# Antibody Fv variants against a group II intron maturase-specific domain protein

The target was a group II intron maturase-specific domain-containing protein from Myxococcaceae.

Target sequence: MTGTWYPNTSPRRKKVTEVLRRVRHVLRDNRALAVQAAVGEVHALMRGWVNYFRWANSYQALDGVKHHVELKVRRFAAKRAKRGGFGWKRWSKDVVYGRWGLFGDYRVKYSAVLKAGLPPSGTITPVR

Starting Fv, with the heavy and light chains each numbered sequentially: VH: EVQLQQSGTVLARPGASVKMSCEASGYDDDDYEIHWVKQRPGQGLEWIGAIAMFDGETSYIQKFKGKAKLTAVTSTTSVYMELSSLTNEDSAVYYCTLLDFDEDEIYWGQGTLVTVSA VL: EIVLTQSPVTLSVTPGDSVSLSCRASRDVKFEVHWFQQTSHESPRLLIKYTFFQASGIPSRFSGSGSGTDFTLSINSVETEDFGMYFCQQTYSDAYTFGGGTKLEIK

Co-folded model of the target and the binder:
């Protein structure tokens, strides 16, 4: 096993672009479903992606990813309601993350890092 | 390919009104907005307002409320901007832009030059 | 209405230099800042969307960062075609205001 992810691995931009493309495709492919059901598919995608992508140097972008995914979900719902915009006044965060169930736990969890066997700093041990 | 075609150059007198158009092609969904941007010679970009193609809802920056009026024809992809009570300060290039929420893209028209002179 | 303040107003550099352009918002705009380039009398083009994400066809030397009120466009190893005007825009509020621009010019 070779590789030093912390100093030489910053795949954030390519990996972020890829997951956002997948979110667009999930919403497009599920456009006939109820909002909660379509958001459930986005939840599963983002939970898996966030759990995989949790190194400290990458996490400033995670807040941006969370916001962008929320925008996509809000736009999806607004289009179905025949409204412009993103429904900031129409749907509170409790609606989006609670009733619709959008995945919202993007924080680095120290226990999740320890379970994966990944160090929180400087040293990379590839996980198989 | 998405393209925005804007109407041609306008020469107008102070106090008049002008109406310019923006037509989108190569986009087959109604999930977009048309935004209008002013640029005076040698100056920066100034956002005027937007119209959502989806429901016709408009928004304007305060400076252009009552000055600019955005309309859309529901059976086409054409959007119009009317500027009223023209002054020399209205002489500029006016761009339309298309915001595509599905692909997260922003497309620009070629611009419409408006010249206001006595 | 949210005011965007870009700095510097003018940045003189030699091709090959790396530079950073600043955009500051008068209020929190989360991550809803976009960057545009205007290199001639042509229409501006989108470089970076939603703080971080390159628009289609944009070279990898362009990148963005920031959040809240402070945003940066970075150009790694400026090329001769990069000279021109750069504008930031926010889309968080109902009025999608632009910054005043930064001119990137050859030294």
């Amino acid at each position: 096993m070779t590789g030093t992810w912390y100093p030489n691995t910053s795949p954030r931009r390519k990996k972020v672009t890829e997951v956002l493309r997948r979110v667009r495709h999930v919403l497009r492919d599920n456009r006939a479903l109820a909002v909660q059901a379509a958001v459930g598919e986005v939840h599963a995608l983002m939970r898996g992606w966030v759990n995989y992508f949790r190194w400290a140097n990458s996490y400033q972008a995670l807040d941006g990813v969370k916001h962008h995914v929320e925008l996509k979900v809000r736009r999806f719902a607004a289009k179905r309601a025949k409204r412009g915009g993103f429904g900031w006044k129409r749907w509170s965060k409790d609606v989006v993350y609670g009733r619709w169930g959008l995945f919202g736990d993007y924080r680095v969890k120290y226990s999740a890092v320890l379970k994966a066997g990944l160090p929180p700093s400087g040293t990379i041990t590839p996980v198989r | 390919e998405v393209q925005l075609q804007q109407s041609g150059t306008v020469l107008a007198r102070p106090g008049a009104s002008v109406k310019m158009s923006c037509e989108a092609s190569g986009y087959d969904d109604d999930d977009y907005e048309i935004h209008w941007v002013k640029q005076r010679p040698g100056q920066g970009l100034e956002w005027i307002g937007a119209i959502a193609m989806f429901d016709g809802e408009t928004s304007y920056i305060q400076k252009f409320k009552g000055k600019a009026k955005l309309t859309a024809v529901t059976s086409t992809t054409s959007v119009y901007m009317e500027l009223s009570s023209l002054t020399n300060e209205d002489s500029a290039v006016y761009y339309c832009t298309l915001l595509d929420f599905d692909e997260d893209e922003i497309y620009w028209g070629q611009g419409t030059l408006v010249t206001v002179s006595a | 209405e949210i005011v965007l303040t870009q700095s510097p107003v003018t940045l003189s550099v030699t091709p090959g230099d790396s530079v950073s352009l600043s955009c500051r918002a008068s209020r929190d705009v989360k991550f809803e800042v976009h960057w545009f380039q205007q290199t001639s009398h042509e229409s501006p083009r989108l470089l970076i969307k939603y703080t971080f994400f390159q628009a289609s066809g944009i070279p990898s030397r362009f990148s963005g960062s920031g959040s809240g009120t402070d945003f940066t466009l970075s150009i790694n190893s400026v090329e001769t075609e990069d000279f021109g005007m750069y504008f930031c825009q926010q889309t968080y509020s109902d009025a999608y205001t632009f910054g005043g621009g930064t001119k990137l010019e050859i030294k």

All structures and outcomes below were predicted rather than measured, and real binding may differ.

## Heavy CDR3 and the surrounding loops

The first variant was heavy E103G + light F31L. Heavy E103, in CDR3, had formed a salt bridge with target R24, while light F31, in CDR1, had rested against target D63, G64 and H67. The pair was predicted to be harmful, and the starting design remained the running best. No reliable placement on the target emerged. A more flexible heavy loop or a smaller light-chain packing surface could have been responsible.

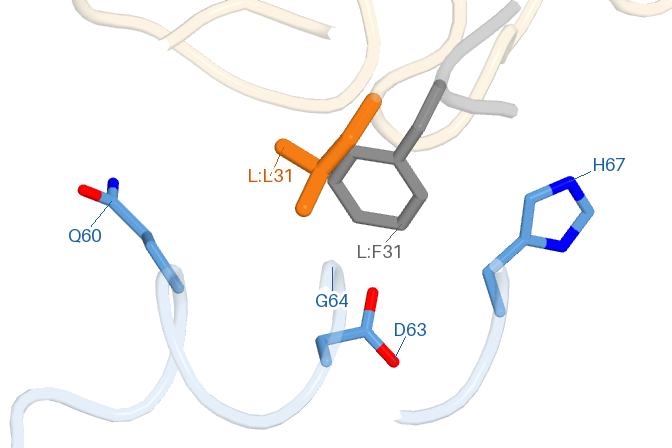
Light F31L beside target Q60, D63, G64 and H67, with the old side chain in gray, the new one in orange and target residues in blue. Throughout, dashed lines are the polar contacts of just the one model drawn; the text follows the consensus of the predictions, so the two can differ.

Heavy E33P + heavy F54V changed a CDR1 glutamate that only grazed target G85 and a CDR2 phenylalanine that lay against target K79, K82, R83 and G84. Predicted binding was far weaker than for the running best, and the arrangement of the complex was uncertain. Proline restricts the backbone and may have distorted CDR1, while valine may have been too short to reach the target loop. Their effects could not be separated.

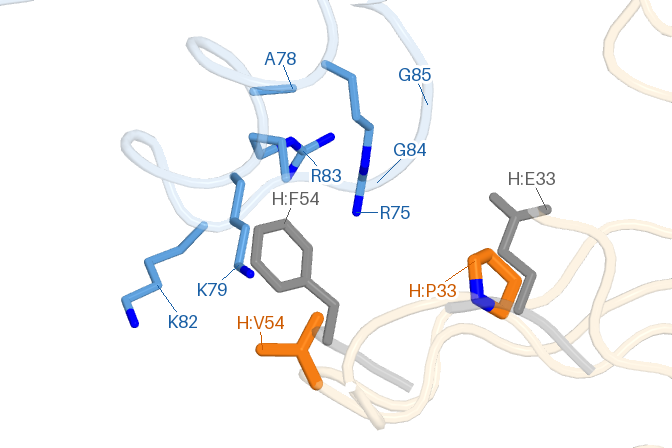
Heavy E33P + heavy F54V laid onto the earlier design's pose, with target R75, A78, K79 and K82 to G85.

Heavy E103I, made alone, replaced the salt-bridge partner of target R24 with a hydrophobic residue. It was computed to be unfavorable and was dropped. There were no dependable contacts to inspect. The lost charge may have contributed, but isoleucine also branches right next to the backbone, and that shape may have suited the loop poorly.

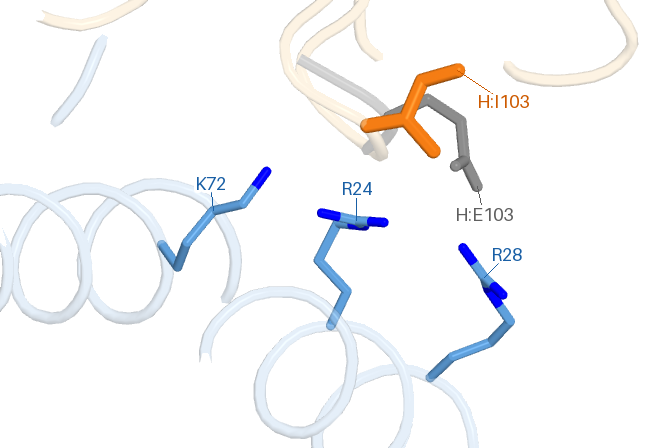
Heavy E103I laid onto the earlier design's pose, near target R24, R28 and K72.

Next came heavy F101W + light E32I. Heavy F101 had packed against target R75 and F86 and made a backbone hydrogen bond to target K72. Light E32 had hydrogen-bonded to target H67 and touched L71 on the same helix. This variant was a much poorer predicted binder than the running best, with no well-defined binding mode. Tryptophan may have crowded its site, and the isoleucine side chain could not have supplied the hydrogen bond.

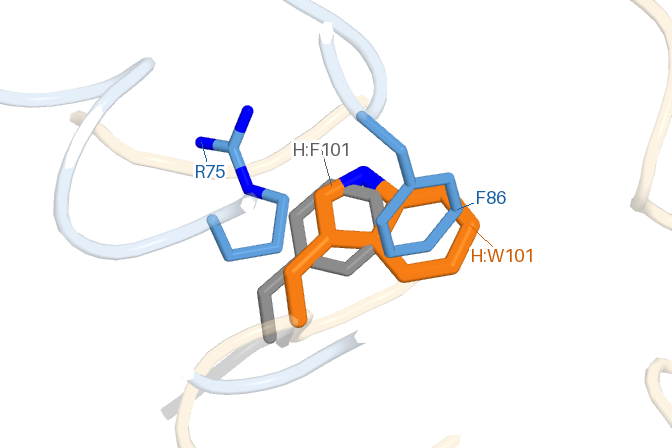
Heavy F101W with target R75 and F86.

## Contacts along the target helix around H68

Light Y50N + light F53Y altered two aromatic residues of CDR2. Light Y50 had covered target H68 and L71, and light F53 had sat against target V16, L20 and H68. The mutations were expected to hurt greatly and were not kept. The Fv could not be positioned with confidence. Both mutations added polarity against largely hydrophobic surfaces, where a polar group risks losing its water without finding a partner, so either could have been costly.

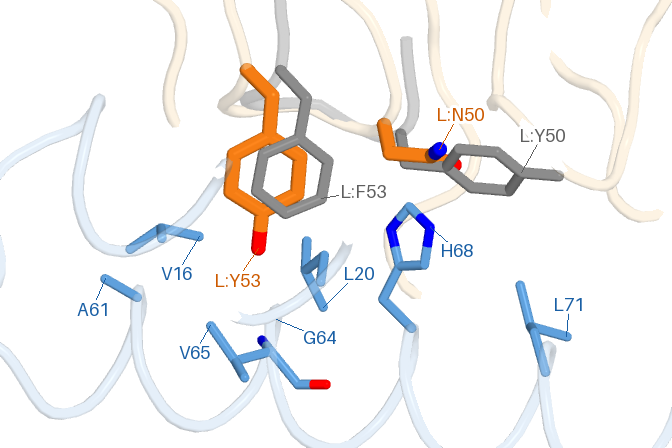
Light Y50N + light F53Y among target V16, L20, V65, H68 and L71.

In heavy D104W + light E32L, two acidic residues became hydrophobic. Heavy D104 had formed a salt bridge with target K72 and a hydrogen bond with target H68, and light E32 had hydrogen-bonded to target H67. Predicted binding was weaker, so the starting design stayed in place. The modelled complex was too uncertain to read, but the loss of polar pairing along this helix was a plausible cause.

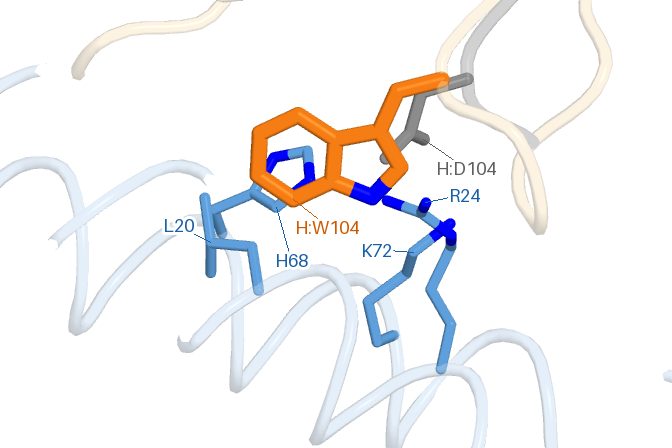
Heavy D104W laid onto the earlier design's pose, with target L20, R24, H68 and K72.

Heavy D29S + light F31Y changed CDR1 in both chains. Heavy D29 had formed a salt bridge with target K79, and light F31 had packed against target D63, G64 and H67. The pair was predicted to be helpful and became the running best. Light Y31 kept the ring's packing and added a hydrogen bond to target D63, whereas heavy S29 made no lasting contact. The new hydroxyl seemed the likelier source of the gain, though it was not tested alone. The salt bridge was dispensable in this combination.

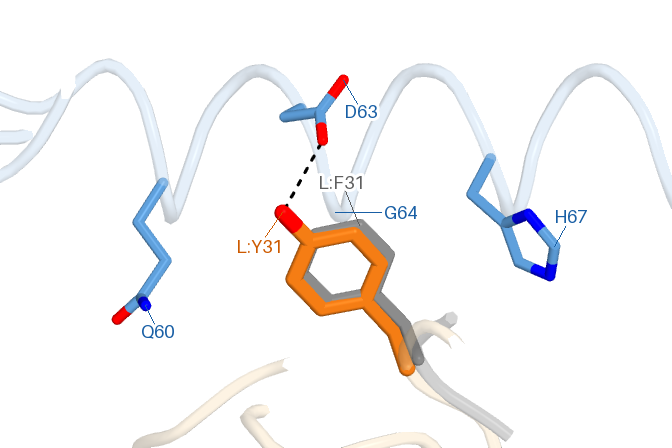
Light F31Y with target Q60, D63, G64 and H67.

On that background, heavy F101Y + heavy D104Y placed two tyrosines in CDR3. Heavy F101 had lain against target R75 and F86, and heavy D104 had paired with target H68 and K72. The variant was computed to be strongly unfavorable, and no trustworthy complex resulted. As with heavy D104W, a bulky ring had replaced a small acid facing a lysine, which suggested that aspartate mattered there. Both variants, however, carried a second mutation.

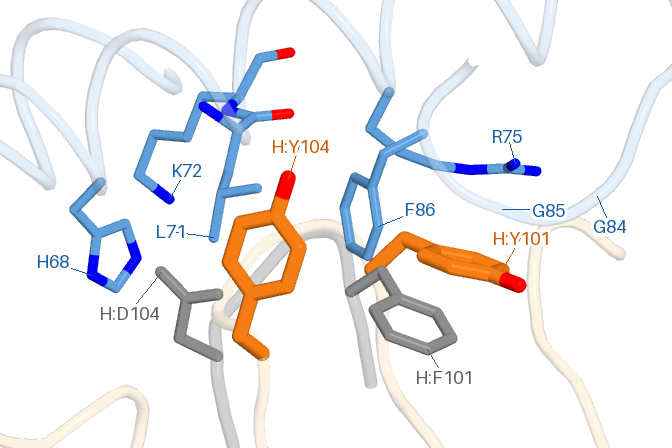
Heavy F101Y + heavy D104Y near target H68, L71, K72, R75 and F86.

## Light CDR2 and the target's arginines

Heavy E33D + light Q54L shortened a glutamate that had no persistent target contact and replaced a CDR2 glutamine that leaned on target R13. The pair was predicted to be harmless but offered no gain, and it was not carried forward. Heavy D33 also stayed out of steady contact, light L54 only brushed target R13, and a salt bridge between heavy E103 and target R28 disappeared. These interactions apparently contributed little.

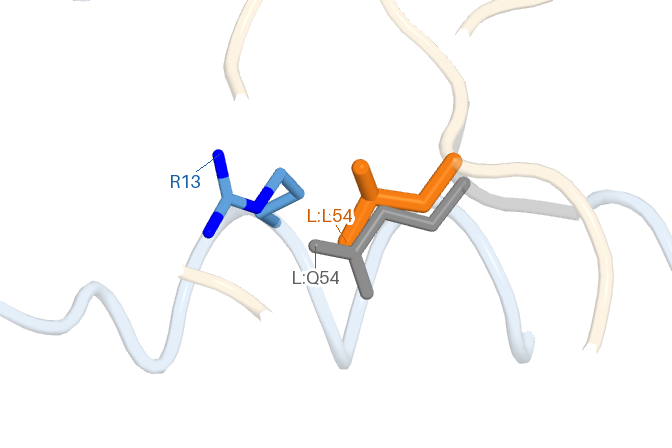
Light Q54L beside target R13.

Light Y50L + light F52H followed. In the running best, light Y50 had touched target H68 and L71, and light F52 had touched target Q60 and A61. Predicted binding was about the same, and the running best stood. Light L50 preserved the packing, suggesting that a nonpolar side chain could serve without a ring, while light H52 made no stable contact.

Elsewhere, heavy E33 gained a hydrogen bond to the backbone of target G85, light Y92 met target W88, and light D94 formed a salt bridge with target K89. Contacts were lost between heavy E103 and target R28, light F53 and target V65, and light S60 and target R13. The gains and losses may have offset each other.

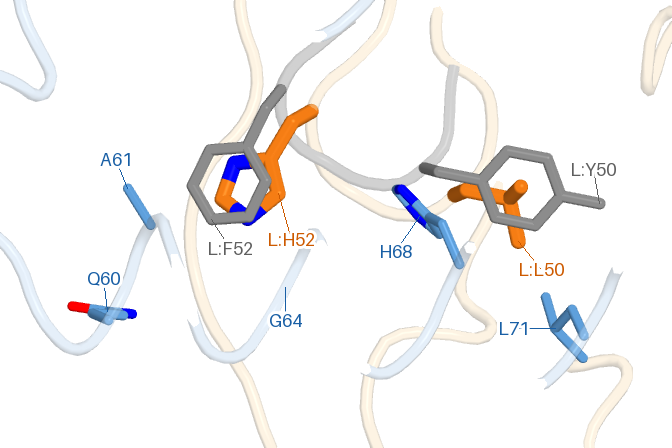
Light Y50L + light F52H with target Q60, A61, G64, H68 and L71.

Heavy F101Y + heavy D102E modified the ring lying on target R75 and F86 and lengthened its neighbor, which had made a backbone hydrogen bond to target R24. The result was computed to be neutral, and neither mutation was adopted. Heavy Y101 reproduced the phenylalanine's contacts. Heavy E102 kept the backbone bond and added a salt bridge to target R28, with no net benefit. The tolerance of tyrosine here pointed to heavy D104Y as the likelier cause of the earlier large loss.

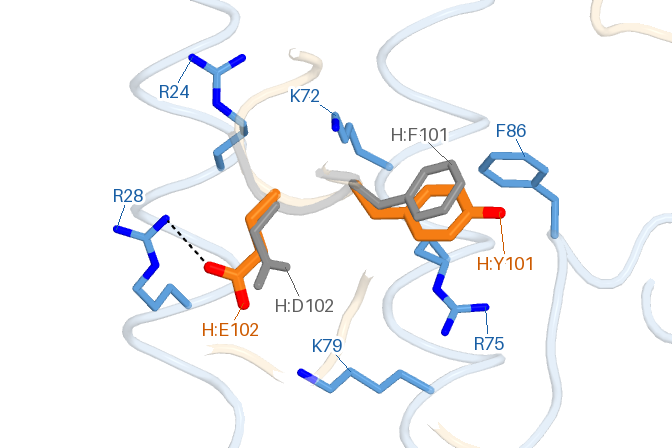
Heavy F101Y + heavy D102E with target R24, R28, K72, R75, K79 and F86.

Light Y31L + light Y50F removed two tyrosines. Light Y31 had hydrogen-bonded to target D63 and packed against target D63, G64 and H67, and light Y50 had rested on target H68 and L71. The variant was a poorer predicted binder and was set aside. Light F50 retained its packing, but light L31 lost both the hydrogen bond and the contact with target G64.

The contacts with target G85, W88 and K89 appeared again, while the heavy E103 bridge to target R28 and the backbone bonds from light S60 and F62 to target R13 were lost. Both variants containing light L31 had fared worse, which hinted that a flat ring fitted better over the target glycine, though neither isolated the leucine.

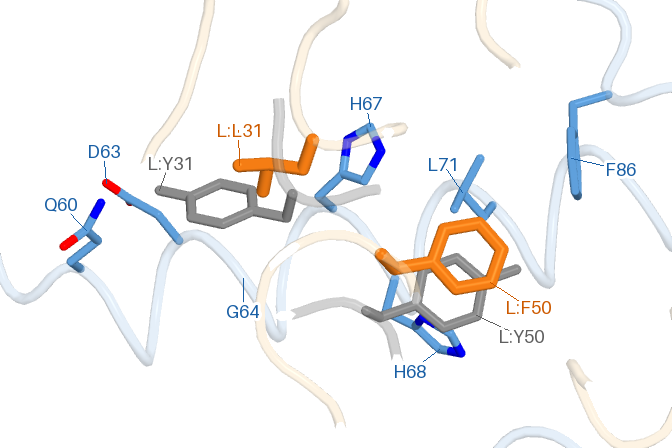
Light Y31L + light Y50F along target D63, G64, H67, H68 and L71.

Light Y50K, alone, put a positive charge where the tyrosine had covered target H68 and L71. It was expected to hurt, and the running best was unchanged. No convincing bound arrangement was found. Leucine and phenylalanine had preserved the packing, whereas the asparagine and lysine variants gave uncertain complexes, so the site appeared to prefer nonpolar surface. The target's many basic residues may also have repelled the lysine.

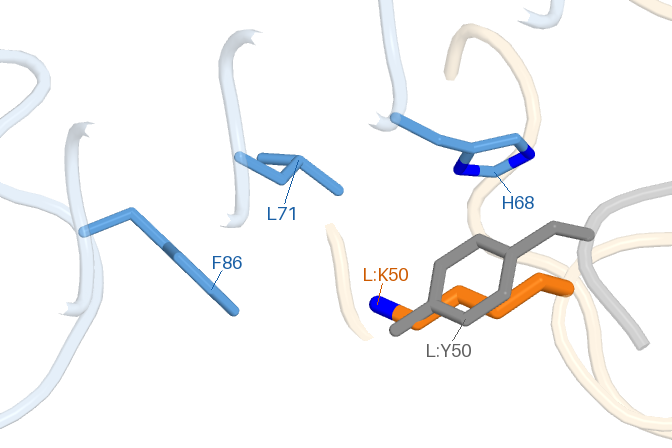
Light Y50K near target H68, L71 and F86.

## Packing sites from target L20 to the K82–F86 loop

Light F53M + light T91S exchanged a ring that had touched target V16, L20, V65 and H68, along with a CDR3 threonine that had no regular target contact. Predicted binding was stronger, and both mutations entered the running best. Light M53 packed against just target L20 and H68, and light S91 still had no steady partner. The contacts did not explain the gain. Flexible methionine may have fitted more comfortably between the helices, but an indirect effect of the serine could not be excluded.

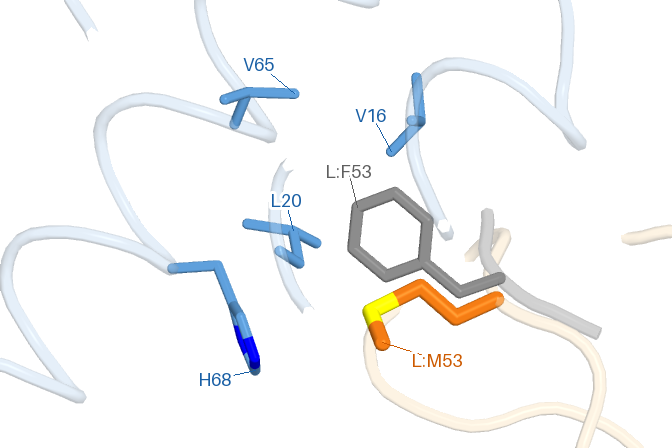
Light F53M with target V16, L20, V65 and H68.

Light E32W replaced the glutamate that hydrogen-bonded to target H67 and lay against target L71. This single mutation was predicted to be very harmful and was discarded. It left the binding mode unresolved. Together with the earlier isoleucine and leucine variants, it suggested that the position needed a polar partner for the histidine, although tryptophan's bulk could have added to the cost.

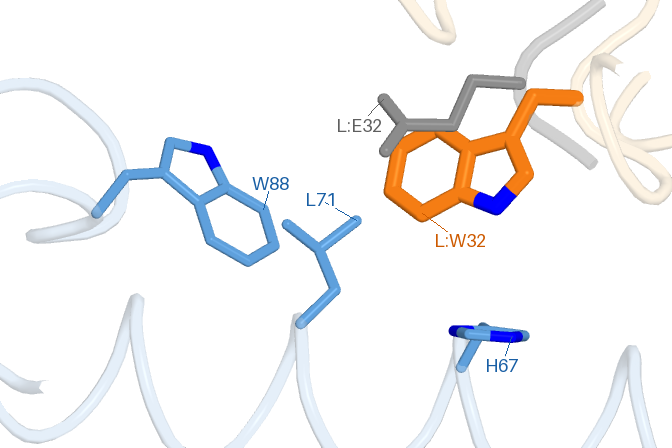
Light E32W beside target H67, L71 and W88.

Heavy F54I changed the CDR2 ring that, in the running best, touched target K82 and R83. The mutation was computed to be favorable and was carried forward. Heavy I54 kept those contacts and also reached target K79, and neighboring heavy D55 regained a hydrogen bond to the backbone of target G84. The more compact side chain probably let the loop settle against the hydrocarbon portions of these basic residues. In hindsight, the large loss with heavy E33P + heavy F54V more likely came from the proline or valine's shorter reach than from removing the ring.

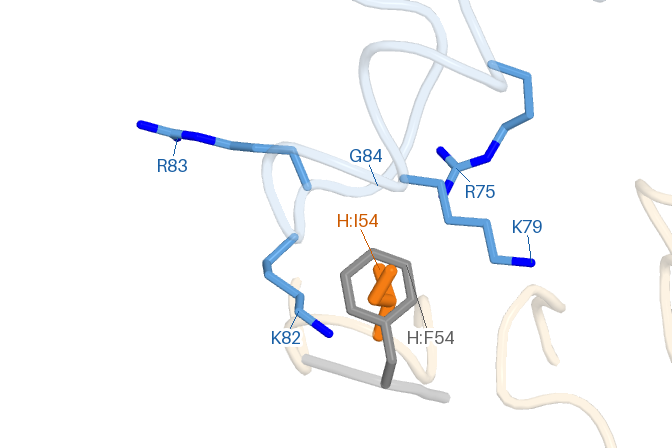
Heavy F54I with target R75, K79, K82, R83 and G84.

Heavy F101H + heavy E103L altered the ring against target R75 and F86 and the glutamate paired with target R24. Predicted binding was essentially unchanged, and the running best was retained. Heavy H101 kept the same contacts, and heavy L103 packed against target R24 in place of the salt bridge. The backbone bond of heavy D102 moved from target R24 to K72, and heavy D104 lost a salt bridge to target R24. A charge at heavy position 103 thus seemed unnecessary here. The earlier isoleucine result may have reflected its branching or the different background.

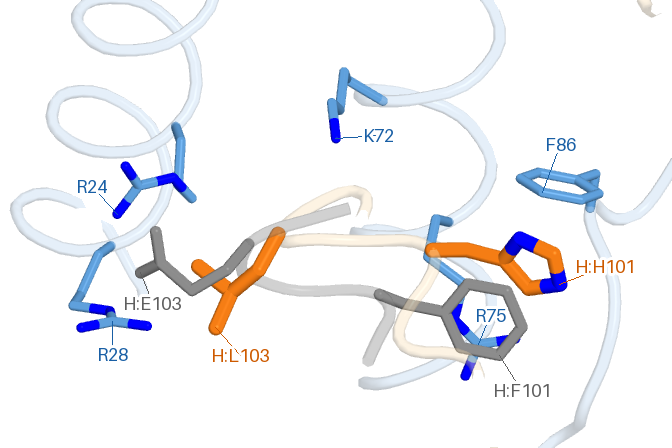
Heavy F101H + heavy E103L with target R24, R28, K72, R75 and F86.

## The whole interface

The best design overall carried heavy D29S + heavy F54I + light F31Y + light F53M + light T91S. It was a far better predicted binder than the start, and its interface was modelled with confidence.

Final sequence: VH: EVQLQQSGTVLARPGASVKMSCEASGYDSDDYEIHWVKQRPGQGLEWIGAIAMIDGETSYIQKFKGKAKLTAVTSTTSVYMELSSLTNEDSAVYYCTLLDFDEDEIYWGQGTLVTVSA VL: EIVLTQSPVTLSVTPGDSVSLSCRASRDVKYEVHWFQQTSHESPRLLIKYTFMQASGIPSRFSGSGSGTDFTLSINSVETEDFGMYFCQQSYSDAYTFGGGTKLEIK

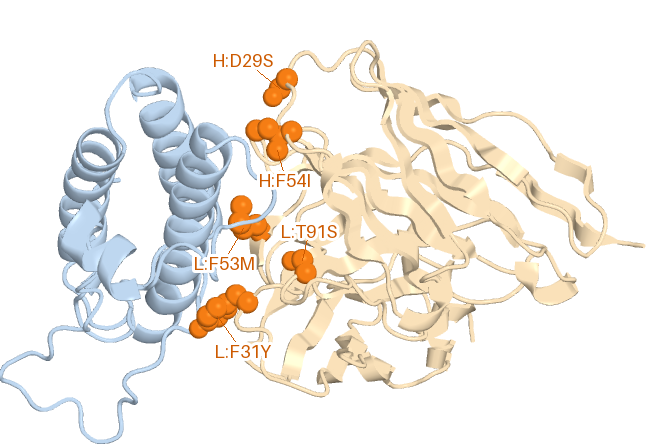
The whole final complex, with the target in pale blue, the binder in pale orange and the side chains that differ from the start as orange spheres.

Along the target helix from D63 to K79, the predictions favored a mix of polar partners and hydrophobic packing. The preferred polar residues were light E32 against target H67 and heavy D104 against target H68 and K72. Light Y31 offered both a ring over target G64 and a hydroxyl for target D63. Light position 50 suited tyrosine or leucine against target H68 and L71, and heavy position 101 accepted phenylalanine, tyrosine or histidine against target R75 and F86.

On either side, the predictions favored medium-sized hydrophobic residues: heavy I54 against target K79, K82 and R83, and light M53, tested only with light S91, against target L20 and H68. Target R24 was served by glutamate or, in one combination, leucine at heavy position 103. The final model also paired heavy D31 with target R75, heavy D55 with target G84, and the backbone of light S60 and F62 with target R13, though these positions were never varied.

The clearest things to avoid, each computed to be unfavorable alone, were light E32W, light Y50K and heavy E103I. Paired mutations argued less directly against large rings at heavy 104, tryptophan at heavy 101, proline at heavy 33, leucine at light 31 and added polarity at light 50 and 53 together. Although the target surface was rich in basic residues, the predictions favored well-placed hydrogen bonds and fitting side-chain shapes over simply adding salt bridges.